Q: The target is dihydrodipicolinate reductase from Rhodobacterales, possibly one domain of it. Every structure and binding effect discussed here is computed; none has been measured.
Target sequence: MSDKLIWQRINNVGMFCEQITGKHLTSGGLEFVIYPDGRISGTADGQKFSGSWVWRDGFFCRKAELEGKDLGVDCEVIEISNDQMRYTRDKGMGDSAVVEIGKSVPG
Starting nanobody, the first template: QVQLVESGGGLVQAGGSLRLSCAASGFDIRYFTMAWYRQAPGKEREWVAAINPDGSSTKYADSVKGRFTISRDNAKNTVYLQMNSLKPEDTAVYYCYVNRYIGYWGQGTQVTVSA

Co-folded model of the target and the binder:
């Protein structure tokens, strides 16, 4: 197991779509897909997770909802290392979290 | 159910040390930044320290730099705050925090530092 990861920032929507969209993303209780058409869908702790995104000025900007509850808007720095994606909230100034990048989903 | 349970607080003399633990259940902390906050009576809750998912990056409030150390043991699903060189102004309830898709707070553990 590597005890040190090398993270590369995704700087444009083309790379983001090539590396991330359409793939199953998971982390402890979250399972979702970010679609190239601007949708986000999945589950968070068994509850329906949905949203939308745009790429803006080098950031992944998303609006999300959990079972009708507004989770707000955030613009995030996106980085990749091996089969993991790290997202850092508040345009890179906030908390970070990691998801595993899985297989492409049909549709 | 997501739960964060802090422990290890207590009464300590100035200059002493305490180690706080935050045991998480209902989710796997290895995917998330974990943080400690504290709140003294009559004051707003303030951020103390944070540690990124793999533990490779830590950040501290200026008031605790060099005295406090945040760490994590992902295999035990636990985060720690080692507090050294304690001062009376460190007296507060200390809270564990995670922002998954919403923020989750622990119940807190009291730290009291006597002069």
């Amino acid at each position: 197991m590597s005890d040190k990861l090398i993270w590369q920032r995704i700087n444009n929507v083309g790379m983001f779509c090539e590396q991330i969209t359409g793939k199953h993303l998971t982390s402890g209780g979250l399972e979702f897909v970010i679609y190239p058409d601007g949708r986000i869908s999945g589950t968070a702790d068994g509850q329906k997770f949905s949203g939308s995104w745009v790429w803006r000025d080098g950031f992944f900007c998303r609006k999300a909802e959990l079972e009708g509850k507004d989770l707000g808007v955030d613009c995030e720095v996106i980085e990749i290392s091996n089969d993991q994606m790290r997202y850092t909230r508040d345009k890179g100034m906030g908390d970070s979290a990691v998801v595993e990048i899985g297989k492409s989903v049909p549709g | 159910q997501v739960q964060l349970v802090e422990s290890g607080g207590g009464l300590v003399q100035a200059g002493g040390s305490l180690r706080l633990s935050c045991a998480a259940s209902g989710f796997d902390i290895r995917y998330f930044t974990m943080a400690w906050y504290r709140q003294a009576p009559g004051k707003e809750r303030e951020w103390v320290a944070a540690i990124n998912p793999d533990g490779s990056s830590t950040k501290y409030a200026d008031s605790v730099k060099g005295r406090f150390t945040i760490s994590r043991d992902n295999a035990k699903n636990t985060v720690y705050l080692q507090m050294n060189s304690l001062k009376p102004e460190d007296t507060a309830v200390y809270y564990c925090y995670v922002n998954r898709y919403i923020g989750y707070w622990g119940q807190g553990t009291q730290v009291t530092v006597s002069a």
Trial 1 makes one substitution in CDR1 of the binder, Tyr31→Arg. How does it fare?

A: Predicted affinity falls sharply, so Tyr31 stays. Residues here are numbered sequentially along each chain. In the template, binder Tyr31 lies against target Ser27, Gly28 and Glu100, and its backbone hydrogen-bonds to the backbone of Val98. With arginine, the model finds no placement it can trust. Arginine could in principle attract Glu100, but it lacks tyrosine's aromatic ring, which is probably what this spot misses.

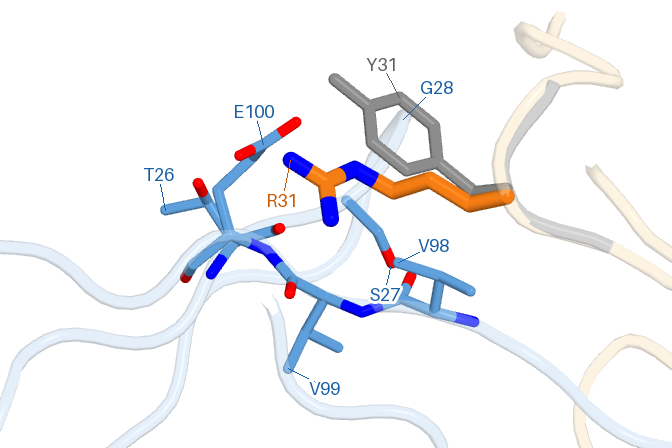
Tyr31→Arg laid onto the earlier design's pose, with the old side chain gray, the new one orange and target residues, including Ser27, Gly28 and Glu100, blue. Each close-up shows one of several predicted models, with close polar atoms joined by dashes; the text follows the consensus of the predictions, so the two can differ.

Q: Trial 2 turns to CDR3, with Asn99→Ser. What does the smaller polar residue do?

A: It is predicted to be strongly damaging, and the template is unchanged. The backbone of Asn99 hydrogen-bonds to target Arg89. Serine has a backbone too, yet its modelled position is unreliable. The contacts alone don't explain so large a drop.

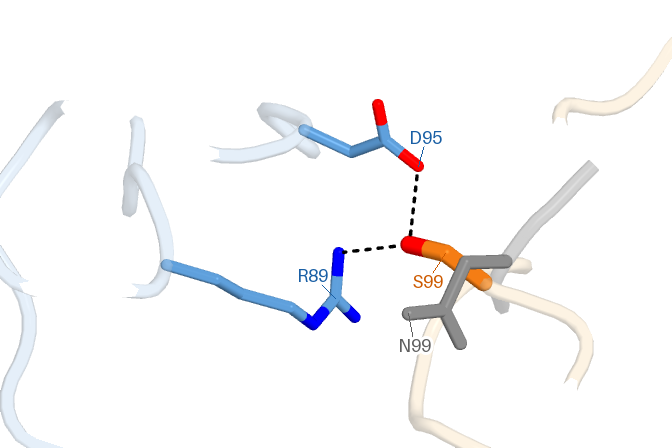
Asn99→Ser, shown with target Arg89 and Asp95.

Q: Trial 3 is in CDR2: Asn52→Asp, which adds a negative charge. What happens?

A: Predicted binding is stronger, and Asp52 joins the template. The contacts give no clear reason. Asn52 only grazes target Arg86 and Ser96; Asp52 grazes Ser96 alone, and elsewhere binder Tyr101 loses its contact with Leu30. The gain is predicted despite a slightly thinner set of contacts.

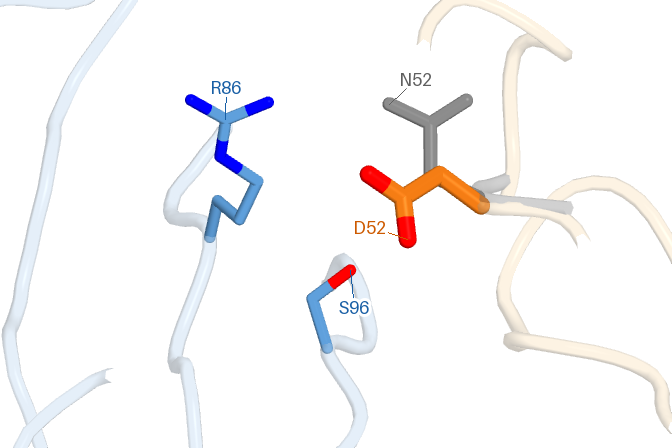
Asn52→Asp, shown with target Arg86 and Ser96.

Q: Trial 4 makes three substitutions together: Asp54→Ser in CDR2, with Arg100→Leu and Tyr101→Leu in CDR3. How does the set do?

A: It is expected to be a far weaker binder, and none of the three is kept. Asp54 has no lasting contact with the target, but its two partners do. The side chain of Arg100 forms a salt bridge with target Asp45 and a hydrogen bond to the backbone of Gly28, while its backbone bonds to Arg89. Tyr101 lies against Ala44, Asp45 and Leu66 and hydrogen-bonds to Asp45. Leucine can supply neither the charge nor the hydrogen bond, a likely factor, though the trial can't say which substitution does the harm.

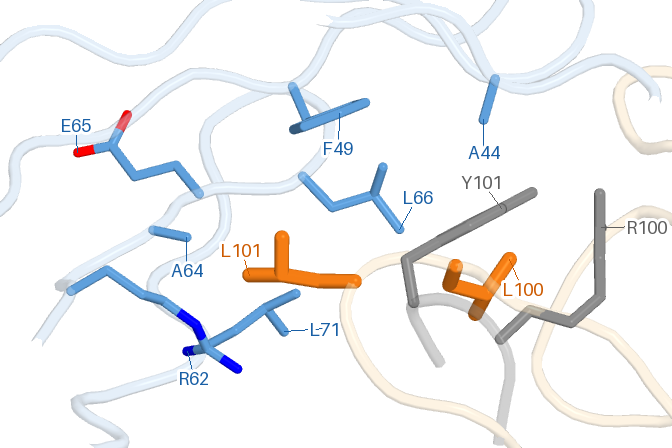
Arg100→Leu and Tyr101→Leu, shown with target residues including Ala44, Leu66 and Leu71.

Q: Trial 5 is another triple: Arg30→Lys and Thr33→Glu in CDR1, and Asn99→Lys in CDR3. What is the result?

A: Predicted affinity rises, and all three enter the template. Residue 30 has no steady target contact before or after. Glu33 keeps the hydrogen bonds Thr33 makes to target Ser96 and adds packing against it, though its negative charge sits near that of Asp95. Lys99 gives up the backbone hydrogen bond to Arg89 but still touches that residue and now reaches Asp95 as well. Opposite charges at Lys99 and Asp95 may help; the gain belongs to the set, not to any one member.

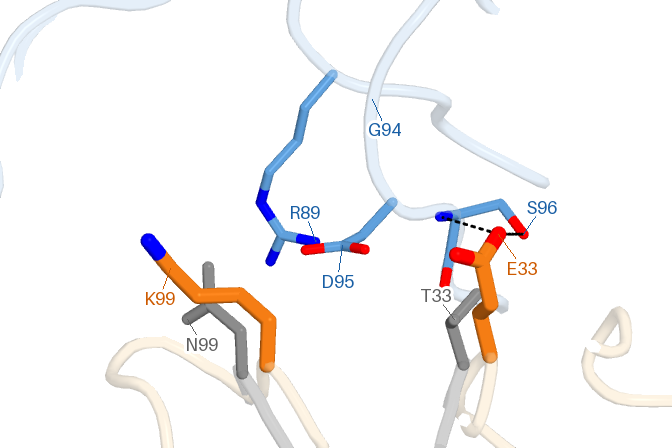
Thr33→Glu and Asn99→Lys, shown with target Arg89, Gly94, Asp95 and Ser96.

Q: Trial 6 returns to CDR1 with Tyr31→Met. Can a flexible, greasy side chain serve there?

A: Predicted binding is much weaker, so tyrosine remains. Met31 keeps the backbone hydrogen bond to Val98 and the contact with Glu100, and it gains packing on Val98, but it leaves Ser27. As with arginine, the aromatic ring is gone, which plausibly matters more than the contact gained.

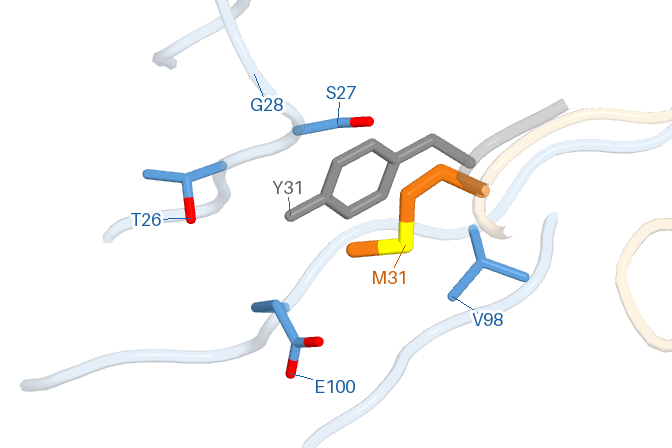
Tyr31→Met, shown with target residues including Ser27, Val98 and Glu100.

Q: Trial 7 is Tyr97→Ser in CDR3. What does removing that ring do?

A: It is predicted to be severely damaging, and Tyr97 stays in the template. Tyr97 makes only a glancing contact with target Asp95, and the model cannot place the serine version reliably. So slight a contact doesn't account for the size of the loss.

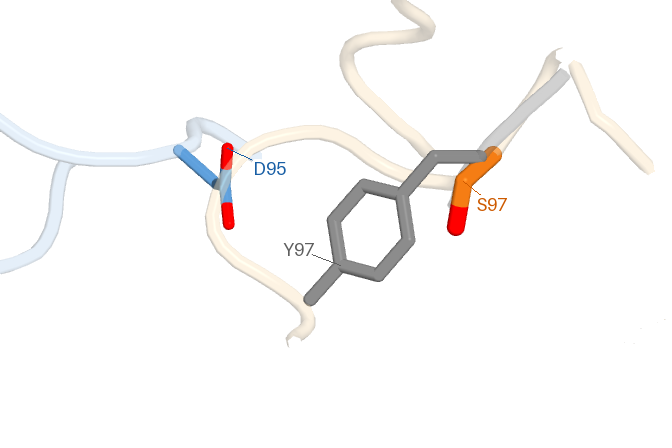
Tyr97→Ser laid onto the earlier design's pose, shown with target Asp95.

Q: Trial 8 changes the next CDR3 contact residue, Tyr101→Val. How does it compare with the template?

A: Predicted affinity falls, though less drastically than in several other trials, and tyrosine is retained. Val101 still rests on target Ala44 and Leu66 and picks up Phe49, while Arg100 regains a side-chain hydrogen bond to the backbone of Gly28. What disappears is Tyr101's packing and hydrogen bond with Asp45. Valine has no polar group to replace that bond, a probable reason for the drop.

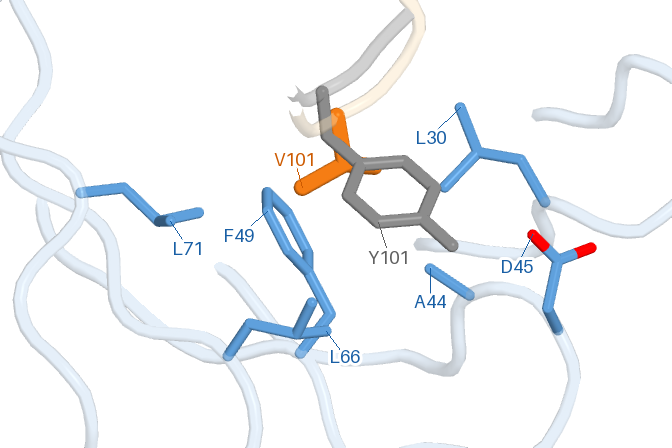
Tyr101→Val, shown with target residues including Ala44, Asp45, Phe49 and Leu66.

Q: Trial 9 combines Asp54→Gly in CDR2 with Lys99→Arg and Ile102→Met in CDR3. Where does that leave the design?

A: Roughly level: the trio is predicted to be tolerated but brings no advantage, so the template doesn't change. Asp54 and Ile102 lose only faint contacts, with target Leu5 and Leu71. Arg99 still touches Arg89 and Asp95 and gains a salt bridge with Asp95, but it also brings like charge close to Arg89. Those two effects may offset each other.

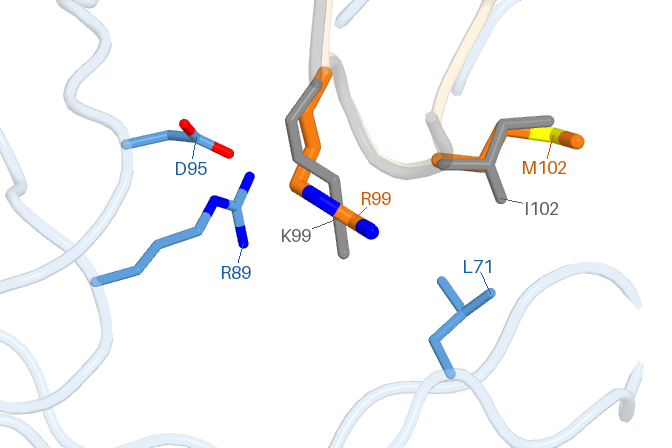
Lys99→Arg and Ile102→Met, shown with target Leu71, Arg89 and Asp95.

Q: Trial 10 shrinks three contact residues at once: Tyr31→Thr and Glu33→Ser in CDR1, and Tyr101→Gly in CDR3. What follows?

A: The variant is expected to be a far weaker binder, and all three are dropped. The template's contacts at these positions run from Ser27 and Glu100, through Asp95 and Ser96, to Ala44, Asp45 and Leu66. With the smaller residues, none of the three positions is modelled with confidence. Lost side-chain bulk is a reasonable explanation, but the blame can't be divided.

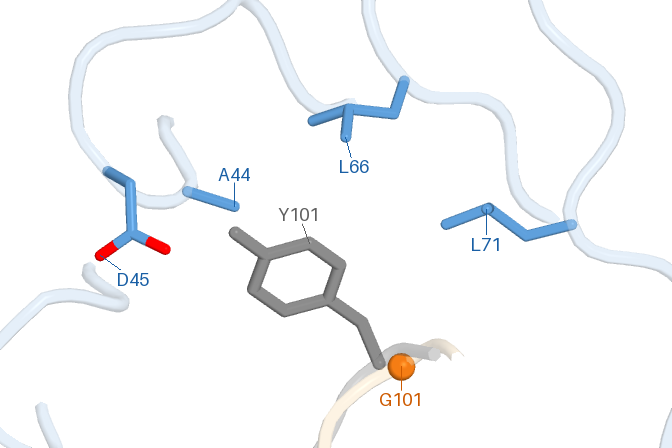
Tyr101→Gly laid onto the earlier design's pose, shown with target Ala44, Asp45, Leu66 and Leu71.

Q: Trial 11 is a single substitution in CDR2, Pro53→His. What does histidine do in proline's place?

A: It is predicted to be advantageous, and His53 joins the template. Pro53 rests on target Val98; His53 keeps that contact and adds Trp7. An aromatic ring beside tryptophan is a plausible source of the gain. There is a cost elsewhere: Glu33 loses its side-chain hydrogen bond to the backbone of Ser96, though its other bonds to Ser96 remain.

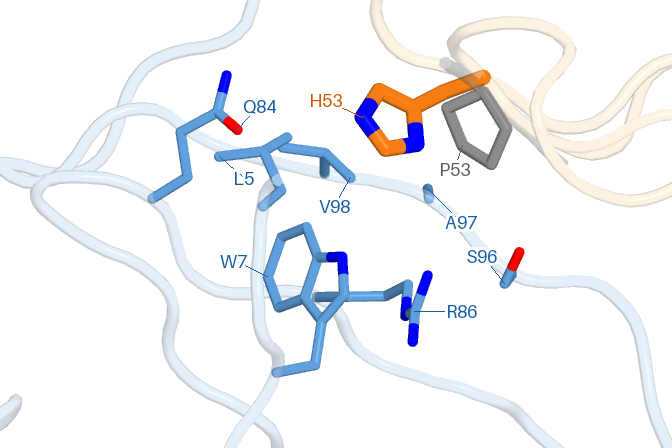
Pro53→His, shown with target residues including Trp7, Ser96 and Val98.

Q: Trial 12 tests CDR3 with Arg100→Trp, trading charge for a large aromatic ring. Does the swap pay?

A: No; predicted affinity drops steeply, and arginine stays. Trp100 covers target Gly29, Leu30 and Asp45 and keeps the backbone hydrogen bond to Arg89, but the salt bridge with Asp45 is gone. Neighbouring Tyr101 also loses its packing and hydrogen bond with Asp45. The added surface apparently doesn't make up for the missing positive charge.

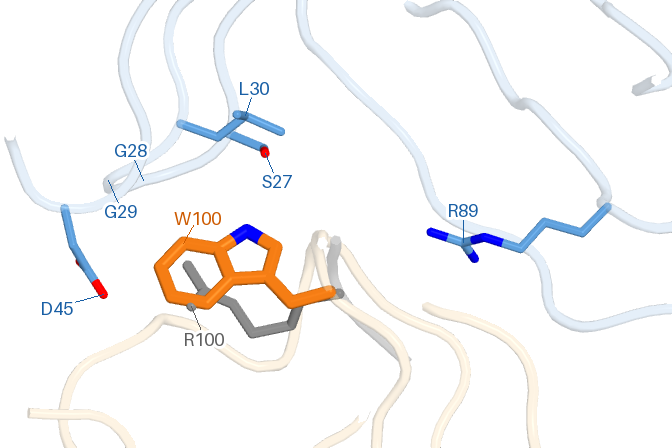
Arg100→Trp, shown with target residues including Gly29, Leu30, Asp45 and Arg89.

Q: Trial 13 puts a small polar residue at the same place, Arg100→Asn. Is polarity enough?

A: Apparently not: predicted binding is much weaker, and the template keeps Arg100. Asparagine carries no charge, so it cannot form the salt bridge with target Asp45, and its own position is not modelled reliably.

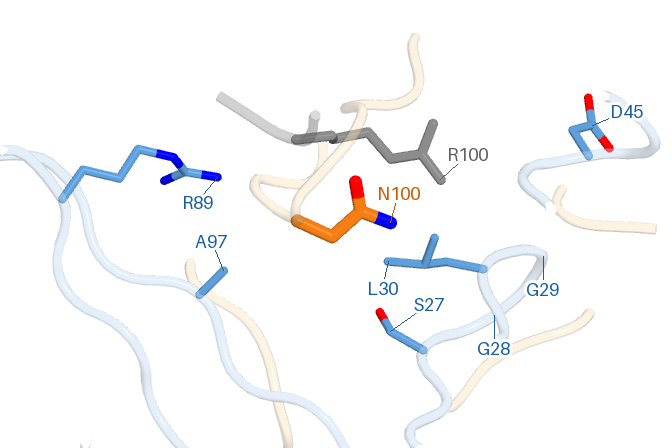
Arg100→Asn, shown with target residues including Gly28, Asp45 and Arg89.

Q: Trial 14 goes back to CDR3 position 97, this time with Tyr97→Asp. What is predicted?

A: A large loss, so tyrosine is kept. Aspartate would bring negative charge towards target Asp95, but uncharged serine also fares very badly here, so repulsion can't be the whole story. Tyrosine's faint touch on Asp95 again leaves the result largely unexplained.

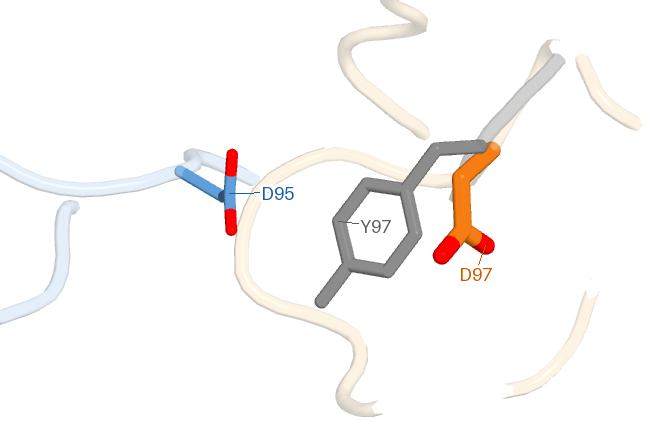
Tyr97→Asp laid onto the earlier design's pose, shown with target Asp95.

Q: Trial 15 tries Tyr31→Asp in CDR1. How does this small acidic residue behave?

A: It is expected to be a weaker binder, though the fall is more moderate than with arginine or methionine, and Tyr31 stays. Asp31 keeps its contact with target Ser27 and the backbone bond to Val98, and its side chain gains a hydrogen bond to the backbone of Gly28. It loses Glu100, and His53 loses Trp7. Once more the missing aromatic ring is a likely common factor.

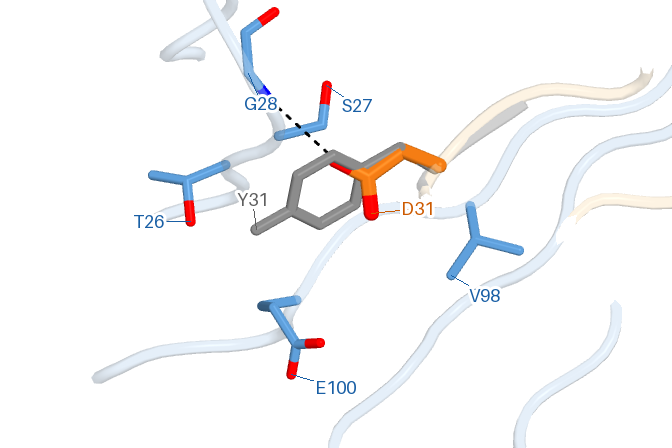
Tyr31→Asp, shown with target residues including Ser27, Gly28, Val98 and Glu100.

Q: Trial 16 repeats Tyr101→Val in CDR3, now on the template carrying His53. Does the new background alter the answer?

A: It doesn't: predicted affinity falls again, and tyrosine remains. Val101 touches target Leu30, Ala44, Phe49 and Leu66, a broad greasy patch, but gives up Asp45 and its hydrogen bond. Lys99 also moves close to the like charge of Arg89. As before, the lost polar partner is the likeliest reason.

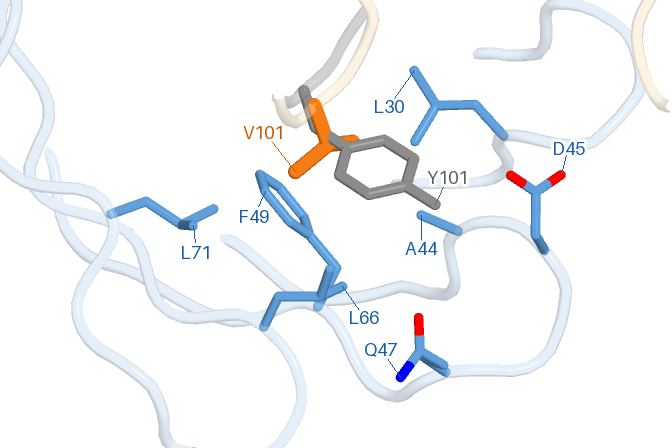
Tyr101→Val on the later template, shown with target residues including Leu30, Ala44, Asp45 and Phe49.

Q: Trial 17 is Arg100→Phe in CDR3. How does a smaller aromatic ring than tryptophan's do?

A: It is predicted to be highly damaging, and Arg100 holds its place. Phenylalanine has no charge to pair with target Asp45, and the model gives it no dependable position.

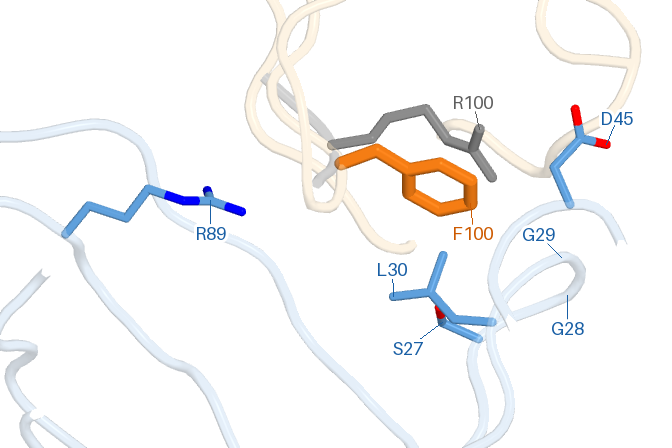
Arg100→Phe, shown with target residues including Gly28, Leu30, Asp45 and Arg89.

Q: Trial 18 joins Glu33→His in CDR1, Asp54→Gln in CDR2 and Arg100→Lys in CDR3. What happens when position 100 keeps its positive charge?

A: Predicted binding is far weaker, and none of the three is adopted. Lysine could still pair with target Asp45, but the model doesn't place it, or the other two, with confidence. Glu33's bonds to Ser96 are also at stake, so the loss can't be pinned on lysine.

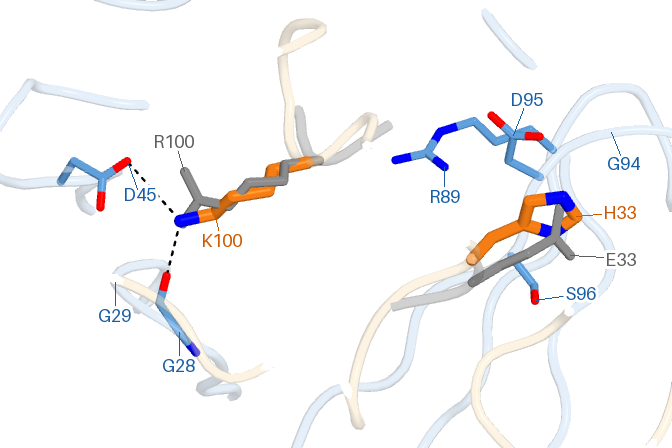
Glu33→His and Arg100→Lys, shown with target residues including Asp45, Arg89, Asp95 and Ser96.

Q: Which design is best overall?

A: The template set in trial 11, carrying Lys30, Glu33, Asp52, His53 and Lys99. It is expected to be a far stronger binder than the starting design, and its interface is modelled with confidence.
Final sequence: QVQLVESGGGLVQAGGSLRLSCAASGFDIKYFEMAWYRQAPGKEREWVAAIDHDGSSTKYADSVKGRFTISRDNAKNTVYLQMNSLKPEDTAVYYCYVKRYIGYWGQGTQVTVSA

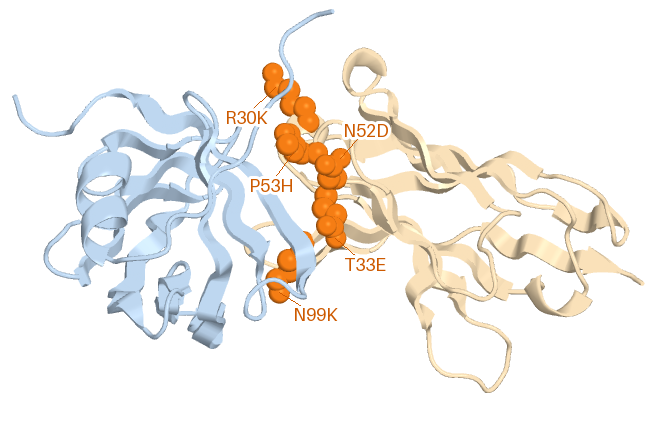
The whole final complex, with the target pale blue, the binder pale orange and the side chains that differ from the start as orange spheres.

Q: What, then, does this target want from a binder?

A: The predictions favor tyrosine at position 31, against Ser27 and Glu100; every replacement tried there lacks the ring and does worse. They favor arginine at 100, facing Asp45: uncharged tryptophan, asparagine and phenylalanine each fail alone, while lysine was tried only in company. Tyrosine suits 101, where it combines packing on Ala44 and Leu66 with a hydrogen bond to Asp45; valine keeps only the packing. Tyrosine at 97 is also best left alone, for reasons the contacts don't show.

In CDR2, histidine at 53 is favored beside Trp7 and Val98, and aspartate at 52 helps without a clear cause. Glutamate at 33, bonded to Ser96, and lysine at 99, near Asp95, look favorable, but they arrived together with Lys30, so their separate worth is unknown. At 99, serine is best avoided, while arginine appears tolerable in combination. Above all, the predictions advise against giving up the charge at 100 or the aromatic rings at 31, 97 and 101 merely to gain greasy contact.